# Editing a minibinder against a Nocardiopsis putative nucleic acid-binding protein

A binder at this site has to satisfy the backbone hydrogen bonds of an exposed strand edge while covering the aromatic, aliphatic and charged side chains around it. The target is a putative nucleic acid-binding protein from Nocardiopsis, possibly one domain of it, and the binder is a 69-residue minibinder. All structures and outcomes here are computed rather than measured, so real binding may differ.

Target sequence: MRAAWIRTVPTDSLEFLHAFGVWSTRMSLKDDHNIGETMLCAYAELQGGTLVMDDRDARKTAERYGLPVCGTMRLVADACSRGDYTLAGASTLADTLRESGMRLPFAKGGFETWARAKKLLG

Starting binder: GPADRAADRMAVEVDNGTVGLRVPVPDAPEPEYLIFILPDDLADDEDRLEEILRALFAVVGLDFDEYAS

In silico complex, binder last:
Amino acid sequence: MRAAWIRTVPTDSLEFLHAFGVWSTRMSLKDDHNIGETMLCAYAELQGGTLVMDDRDARKTAERYGLPVCGTMRLVADACSRGDYTLAGASTLADTLRESGMRLPFAKGGFETWARAKKLLG
Amino acid sequence: GPADRAADRMAVEVDNGTVGLRVPVPDAPEPEYLIFILPDDLADDEDRLEEILRALFAVVGLDFDEYAS
């Protein structure tokens, strides 16, 4: 069951299928690991926007072919740096995302250390 | 058409088990969107999806409740 604000975007238009095919080749989509990333790169190429993704290989490929992209935890760290989000909140969000299956660039409890190493907290 | 793209203030896009989130960038000098790729498991866990979306909206300076209606 889907909430009323959730919208399913069809992926069978000719424009999308063509873009998906191009991005499948760019991503070397053999192992199904990056199907979601491939689909959203095709979407972003057609609709615009900055991709927020955390798979390292997918991010490098998107950058190589000219799409704007950043990591999820980079955005969170930027918010912490502005004072708009707390480090404790960021750690809780990271744990929730990891439990939901997201791969993150740090181990549990490692958000602050990672963000400081990347010079994102000031 | 072009109106569909111009009218979207927020879209949660779920297809093939992939959850994408498109949000406007606040106070941007030109129209821009952030497209998040969320874990596949969230497609069938609406409570957790809503929790994560609320946090991500706060991270980018938006009020989730203004968009989820």
């Amino acid at each position: 069951m889907r909430a009323a604000w959730i919208r399913t975007v069809p992926t069978d238009s000719l424009e999308f299928l063509h873009a998906f095919g191009v991005w499948s080749t760019r991503m070397s989509l053999k192992d199904d690991h990056n199907i979601g990333e491939t689909m959203l790169c095709a979407y972003a190429e057609l609709q615009g926007g900055t991709l927020v993704m955390d798979d390292r290989d997918a991010r490098k490929t998107a950058e190589r072919y000219g799409l704007p992209v950043c990591g999820t935890m980079r955005l969170v760290a930027d918010a912490c740096s502005r004072g708009d989000y707390t480090l404790a909140g960021a750690s809780t969000l990271a744990d929730t995302l990891r439990e939901s299956g997201m791969r993150l660039p740090f181990a549990k409890g490692g958000f602050e250390t990672w963000a400081r190493a990347k010079k994102l907290l000031g | 058409g072009p109106a569909d793209r111009a009218a979207d203030r927020m879209a949660v896009e779920v297809d093939n088990g992939t959850v994408g989130l498109r949000v406007p960038v606040p106070d941007a000098p030109e129209p821009e969107y952030l497209i998040f790729i969320l874990p596949d498991d969230l497609a069938d866990d609406e409570d957790r999806l809503e929790e994560i979306l609320r946090a991500l909206f706060a991270v980018v300076g938006l009020d989730f409740d203004e968009y989820a209606s």

At the start, the binder's third strand pairs with the backbone of target Thr50 and Val52. Its second helix lies against target Trp5 and a surface that includes Leu75, Tyr85, Leu93, Thr96 and Leu97. Each variant is made from the running best and compared with it, and only edits that improve the prediction are carried forward.

## I37R

Replacing Ile37 with arginine in the binder's third strand is expected to enhance affinity greatly. Isoleucine lies against target Glu37, Leu40 and Met53, with its backbone bonded to Val52. Arginine keeps these contacts, reaches target Gly36 and forms a salt bridge with Glu37. Elsewhere, binder Leu34 takes over from Val59 against target Leu75, and binder Glu46 meets target Ile6.

The charge pairing suits this spot but need not be the cause, since the gain may come from removing a branched, nonpolar side chain that fits poorly beside an acid. I37R joins the running best.

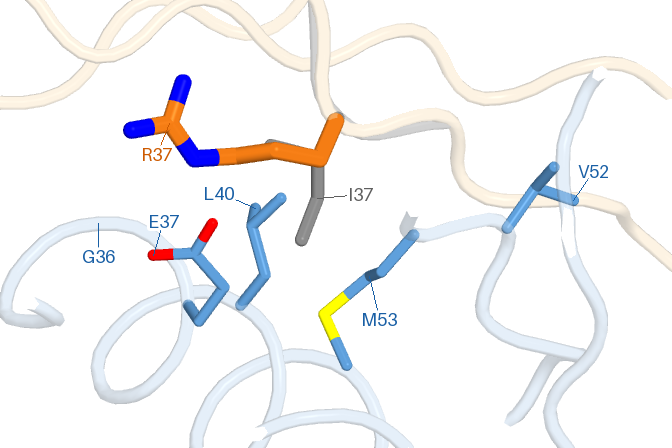
I37R, with the old side chain in gray, the new one in orange, and target Gly36, Glu37, Leu40, Val52 and Met53 in blue. Dashes in these pictures mark polar contacts in a single prediction; the text counts only contacts that most of the models share.

## R9M

Methionine in place of the binder's loop residue Arg9 leaves predicted affinity about the same. Arginine has no lasting partner, whereas methionine rests on target Trp5. Neighboring binder Met10, however, leaves that ring for target Val9, so the edit may mostly exchange one nonpolar contact for another. Arg9 stays.

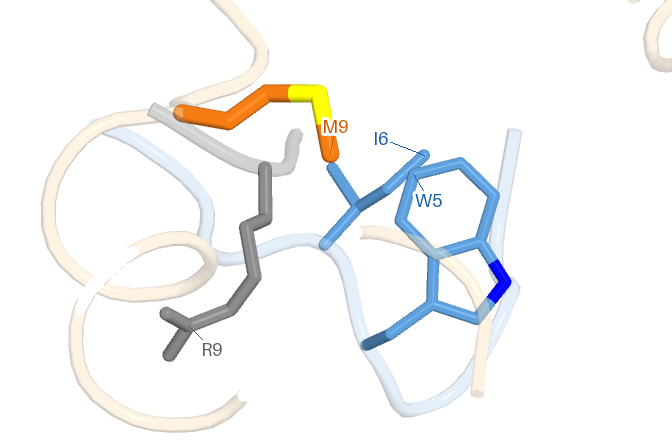
R9M beside target Trp5 and Ile6.

## F64V

Shrinking Phe64 to valine in the binder's last loop brings no clear predicted change. The contact between phenylalanine and target Trp5 disappears, while others form elsewhere, including binder Val12 with target Tyr43. The aromatic contact appears dispensable, perhaps because other binder residues also cover the tryptophan. The edit is not kept.

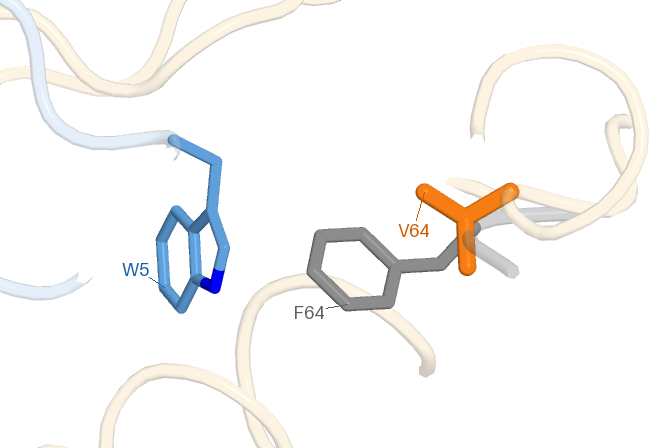
F64V with target Trp5.

## L34H

With histidine replacing Leu34 in the binder's third strand, expected affinity holds level. Both side chains lie against target Thr50, Val52 and Leu75, which suggests that a more polar ring can cover this surface about as well as leucine. The running best retains Leu34.

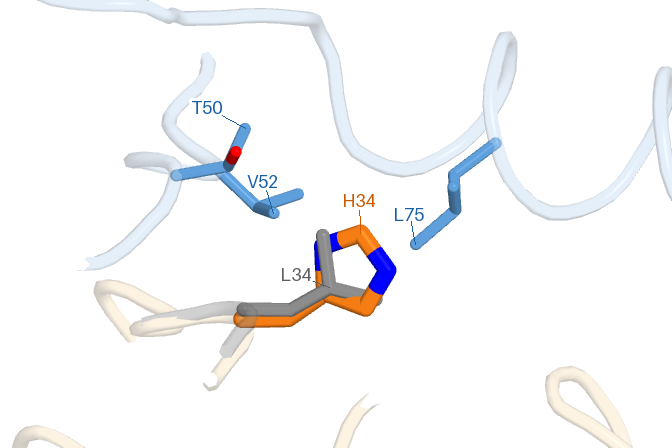
L34H next to target Thr50, Val52 and Leu75.

## V12T

Changing Val12 to threonine in the binder's first strand is predicted to be neutral. Valine contacts target Val9, while the similarly shaped but more polar threonine only grazes target Arg7. The small hydrophobic contact probably contributes little, and the variant is set aside.

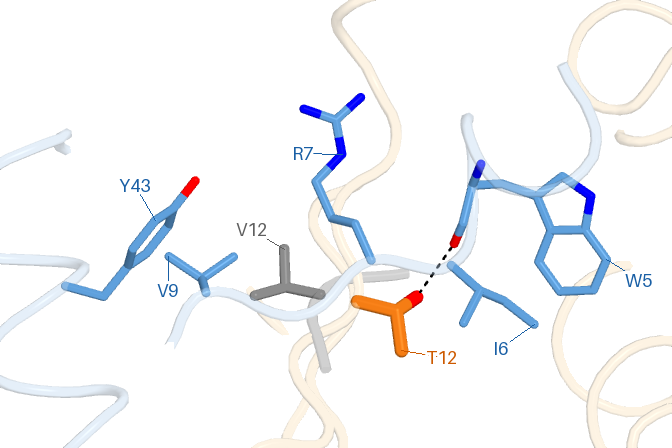
V12T near target Trp5, Ile6, Arg7, Val9 and Tyr43.

## D41H

Histidine for Asp41, in the binder's first helix, yields neither a predicted gain nor a loss. Aspartate just brushes target Ser100, and histidine finds no consistent partner. A salt bridge appears elsewhere, between binder Asp8 and target Arg7, without any net benefit. Asp41 remains.

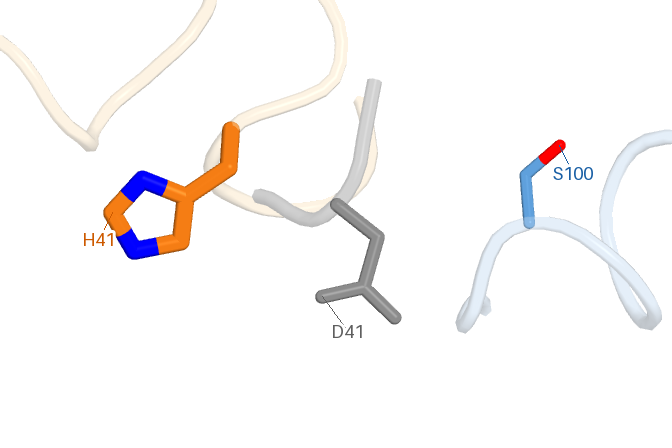
D41H with target Ser100.

## N16Q

Lengthening the binder's loop residue Asn16 to glutamine has little effect on modelled affinity. Either amide makes only glancing contact with target Met39, so the extra methylene seems to bury nothing useful. The running best is unchanged.

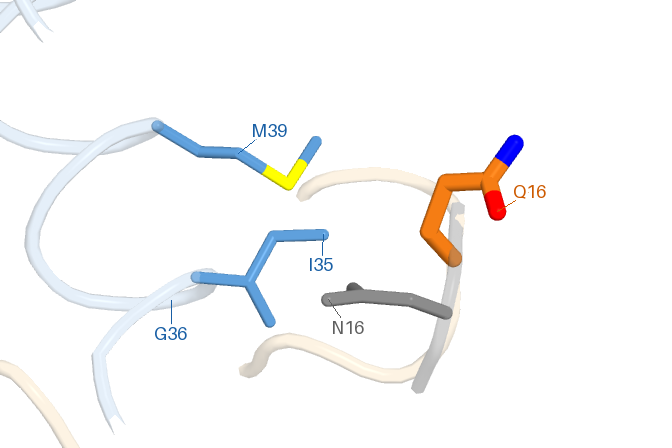
N16Q near target Ile35, Gly36 and Met39.

## E51L

Predicted affinity stays about level when Glu51 in the binder's second helix becomes leucine. Glutamate skims target Thr96, and leucine does not settle against the target at all, although binder Val59 regains target Leu75. Added hydrophobicity presumably offers little without a surface to cover. Glu51 is retained.

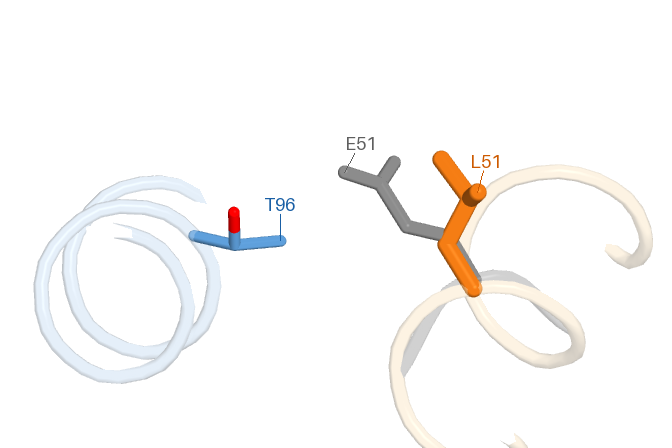
E51L with target Thr96.

## L34R

Arginine at the binder's third-strand position 34 is expected to bind about as well as leucine. It keeps the contacts with target Val52 and Leu75 but gives up Thr50. Its aliphatic stem may stand in for leucine, and together with histidine it suggests a position tolerant of polar groups. The edit is not carried forward.

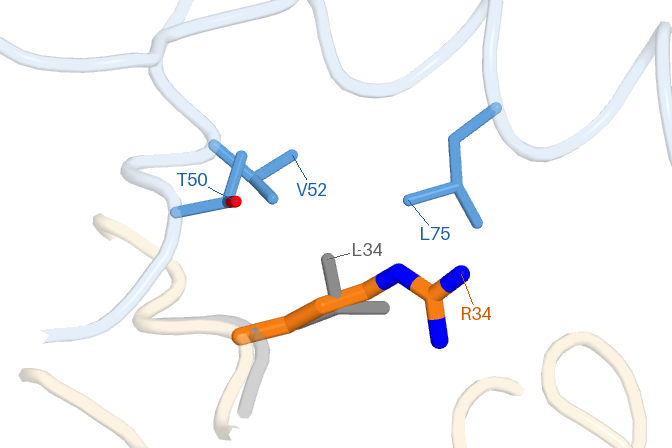
L34R beside target Thr50, Val52 and Leu75.

## I52M

Swapping Ile52 for methionine in the binder's second helix is expected to reduce affinity. Isoleucine sits against both Thr96 and Leu97 of the target, while methionine holds only Leu97. Binder Leu42 also parts from target Ser100, and binder Arg48 from target Thr96.

Both side chains are hydrophobic, so shape is the likelier explanation. Compact, branched isoleucine may seat this region against the target helix in a way that flexible methionine cannot. Ile52 stays.

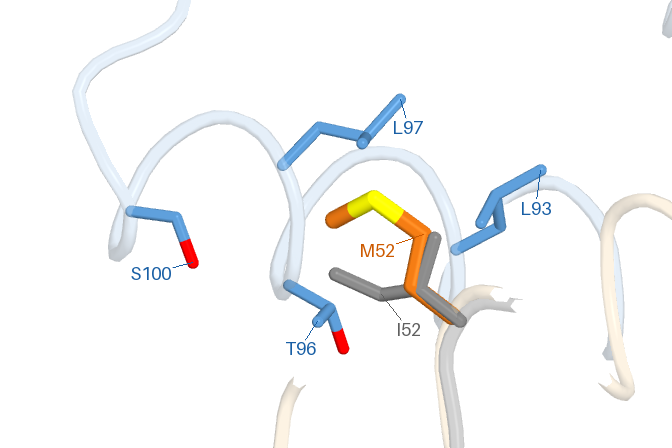
I52M alongside target Leu93, Thr96, Leu97 and Ser100.

## M10P

Proline in place of the binder's loop residue Met10 makes no appreciable difference to predicted affinity. Like methionine, it rests on target Trp5, and its ring plausibly supplies enough nonpolar surface. Elsewhere, binder Arg22 comes near the similarly charged target Arg7. The running best keeps Met10.

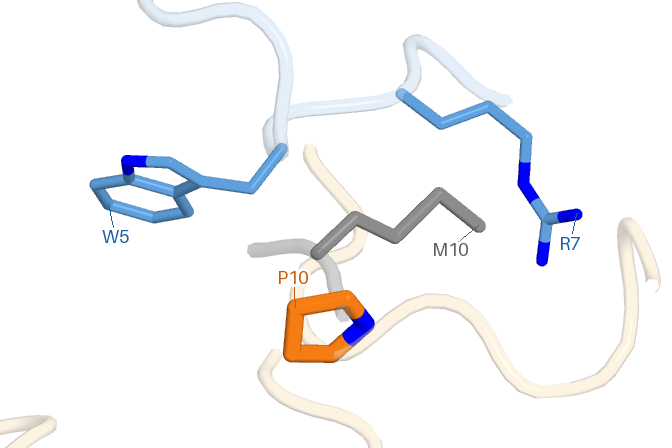
M10P near target Trp5 and Arg7.

## R22V

Valine for Arg22 in the binder's second strand gives a predicted gain. Arginine hydrogen bonds to target Tyr43, whereas valine makes a nonpolar contact with the same residue. Valine favors strand geometry and suits an aromatic neighbor, and either property could outweigh a hydrogen bond that competes with water. R22V is carried forward with I37R.

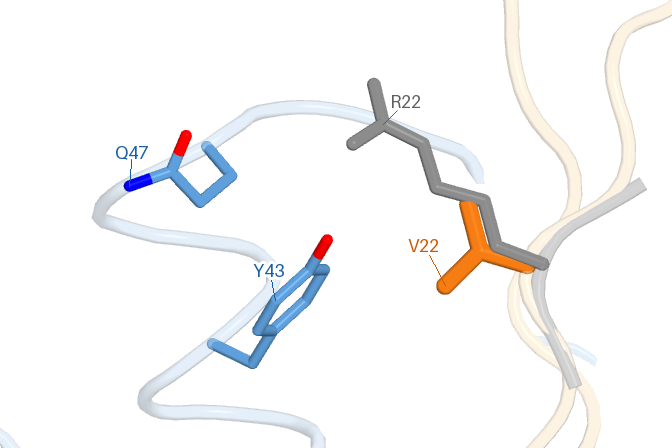
R22V with target Tyr43 and Gln47.

## D15E

Extending Asp15 to glutamate in the binder's first strand leaves expected affinity much as it is. In the running best, aspartate has no stable target contact. Glutamate hydrogen bonds to target Thr11, and binder Glu13 bonds to the backbone of target Val9. These bonds may do little more than replace those made with water, and the edit is dropped.

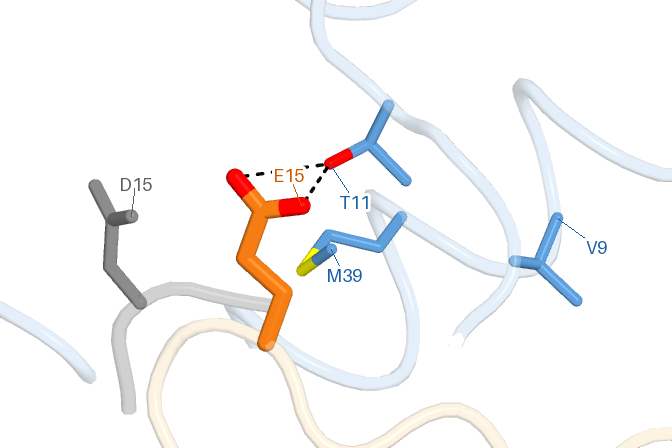
D15E near target Val9, Thr11 and Met39, with the old binder laid onto the new pose.

## L53A

Trimming Leu53 to alanine in the binder's second helix is expected to enhance affinity. Both residues contact target Trp5. Elsewhere, binder Arg37 loses its close packing with target Glu37 but keeps the salt bridge. The contacts do not explain the gain, though a smaller side chain might give the bulky indole more room. L53A joins I37R/R22V in the running best.

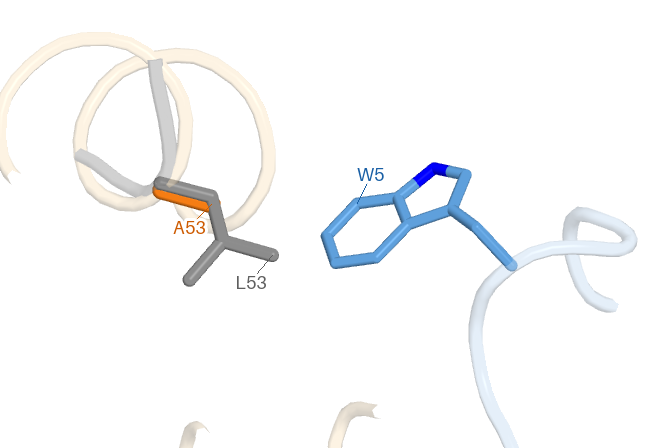
L53A beside target Trp5.

## V14F

Phenylalanine at Val14, in the binder's first strand, produces no clear shift in predicted affinity. Valine scarcely reaches target Val9, while the ring contacts target Val9, Thr11, Phe16, Met39, Leu40 and Tyr43. The contacts alone do not explain why so much added coverage fails to help, although fitting the ring may carry an offsetting cost. Val14 remains.

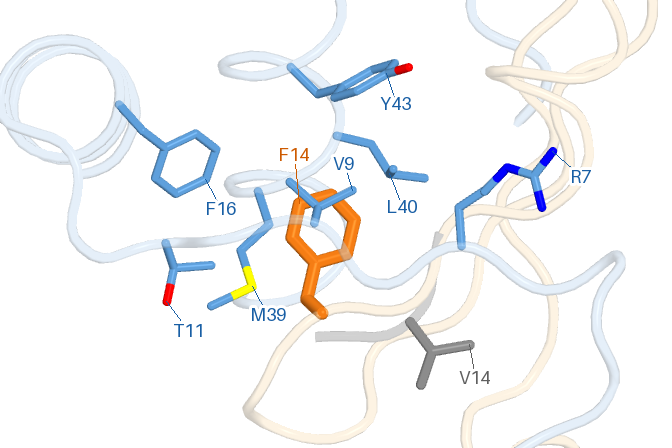
V14F among target Val9, Thr11, Phe16, Met39, Leu40 and Tyr43.

## R37G

Removing the side chain of binder Arg37 by changing it to glycine is predicted to leave affinity about the same. The salt bridge to target Glu37 goes, as do the contacts with target Gly36, Leu40 and Met53. Only the third strand's backbone bond to target Val52 persists at this position.

The salt bridge therefore looks dispensable in this background. The earlier gain may have come largely from removing isoleucine, although the binder has changed elsewhere since then. Arg37 is kept.

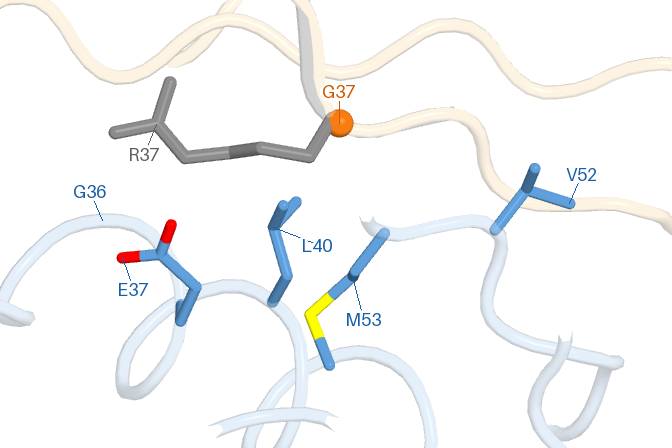
R37G with target Gly36, Glu37, Leu40, Val52 and Met53.

## V25I

Isoleucine for Val25, in a binder loop, is neutral for modelled affinity. Neither residue engages the target, so the added carbon has no evident way to contribute at the interface. The variant is not retained.

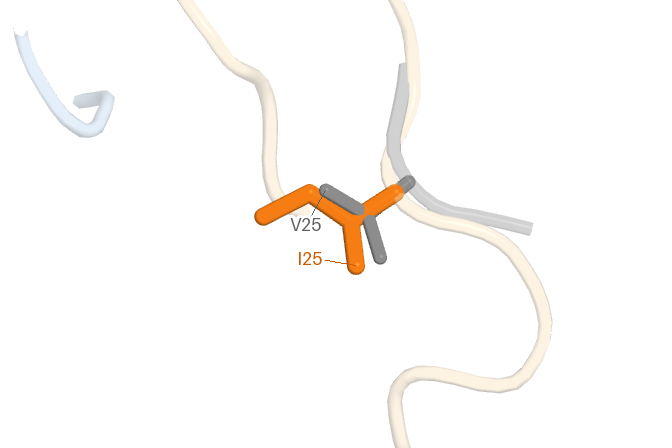
V25I, with no target residue close enough to be drawn.

## V12I

No gain or loss is predicted when Val12 in the binder's first strand becomes isoleucine. Valine now only grazes target Arg7, and isoleucine adds an equally faint touch on target Val9. As with threonine, the position seems too peripheral for a modest change to matter. Val12 stays.

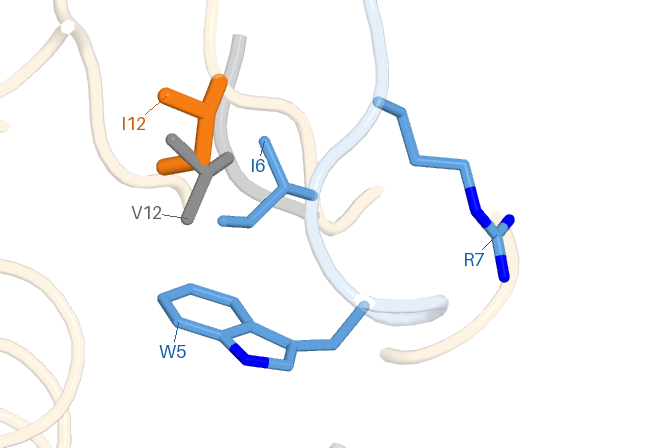
V12I near target Trp5, Ile6 and Arg7.

## R37W

Tryptophan at the binder's third-strand position 37 roughly matches arginine in expected affinity. It loses the salt bridge and the contact with target Gly36, but lies against target Glu37, Leu40, Met53 and Met102 and preserves the backbone bond to Val52.

Arginine, glycine and tryptophan differ widely in size and charge, yet all lack isoleucine's branch next to the backbone, which may be what matters here. The running best keeps arginine.

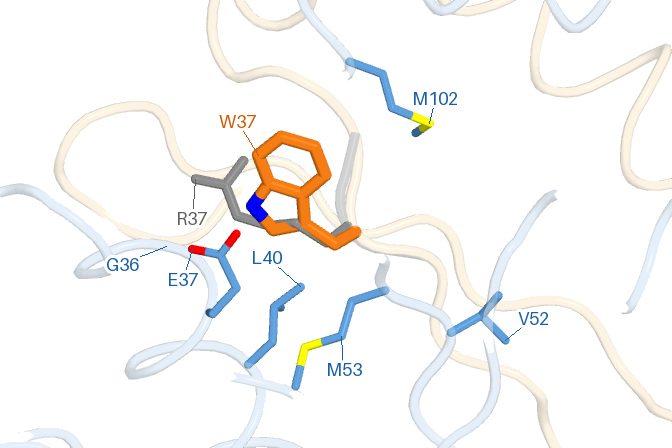
R37W among target Gly36, Glu37, Leu40, Val52, Met53 and Met102.

## The final design: I37R/R22V/L53A

The best design overall carries I37R/R22V/L53A. It shows a large predicted gain in affinity over the start, and its interface is modelled with confidence.

Final binder: GPADRAADRMAVEVDNGTVGLVVPVPDAPEPEYLIFRLPDDLADDEDRLEEIARALFAVVGLDFDEYAS

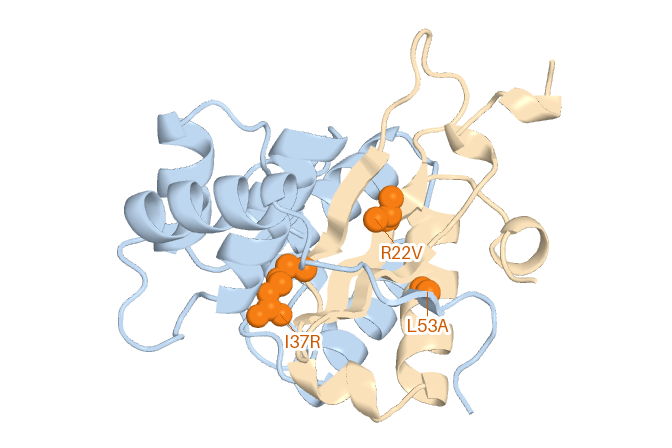
The whole final complex, with the target in pale blue, the binder in pale orange and the side chains of I37R/R22V/L53A as orange spheres.

## What this target wants from a binder

The predictions favor a paired strand flanked by well-fitted nonpolar side chains. Binder Tyr33, Ile35 and Arg37 bond through their backbones to target Thr50 and Val52. Binder Ile35 sits among target Leu40, Tyr43, Ala44 and Leu51, while binder Phe36 covers target Val52 and Leu75. Neither Ile35 nor Phe36 is varied, so their importance is inferred from contacts alone.

In the binder's second helix, the predictions prefer isoleucine to methionine at position 52, against target Thr96 and Leu97, and alanine to leucine at position 53, beside target Trp5. At binder position 22, facing target Tyr43, small nonpolar valine is favored over arginine. At binder position 37, the main lesson is to avoid isoleucine while keeping the backbone pairing, since arginine, glycine and tryptophan fare alike.

Binder position 34 accepts histidine or arginine, and the loop edits tried matter little. Extra contacts are an unreliable guide on this surface, as neither a ring at binder position 14 nor a hydrogen bond from position 15 raises predicted affinity.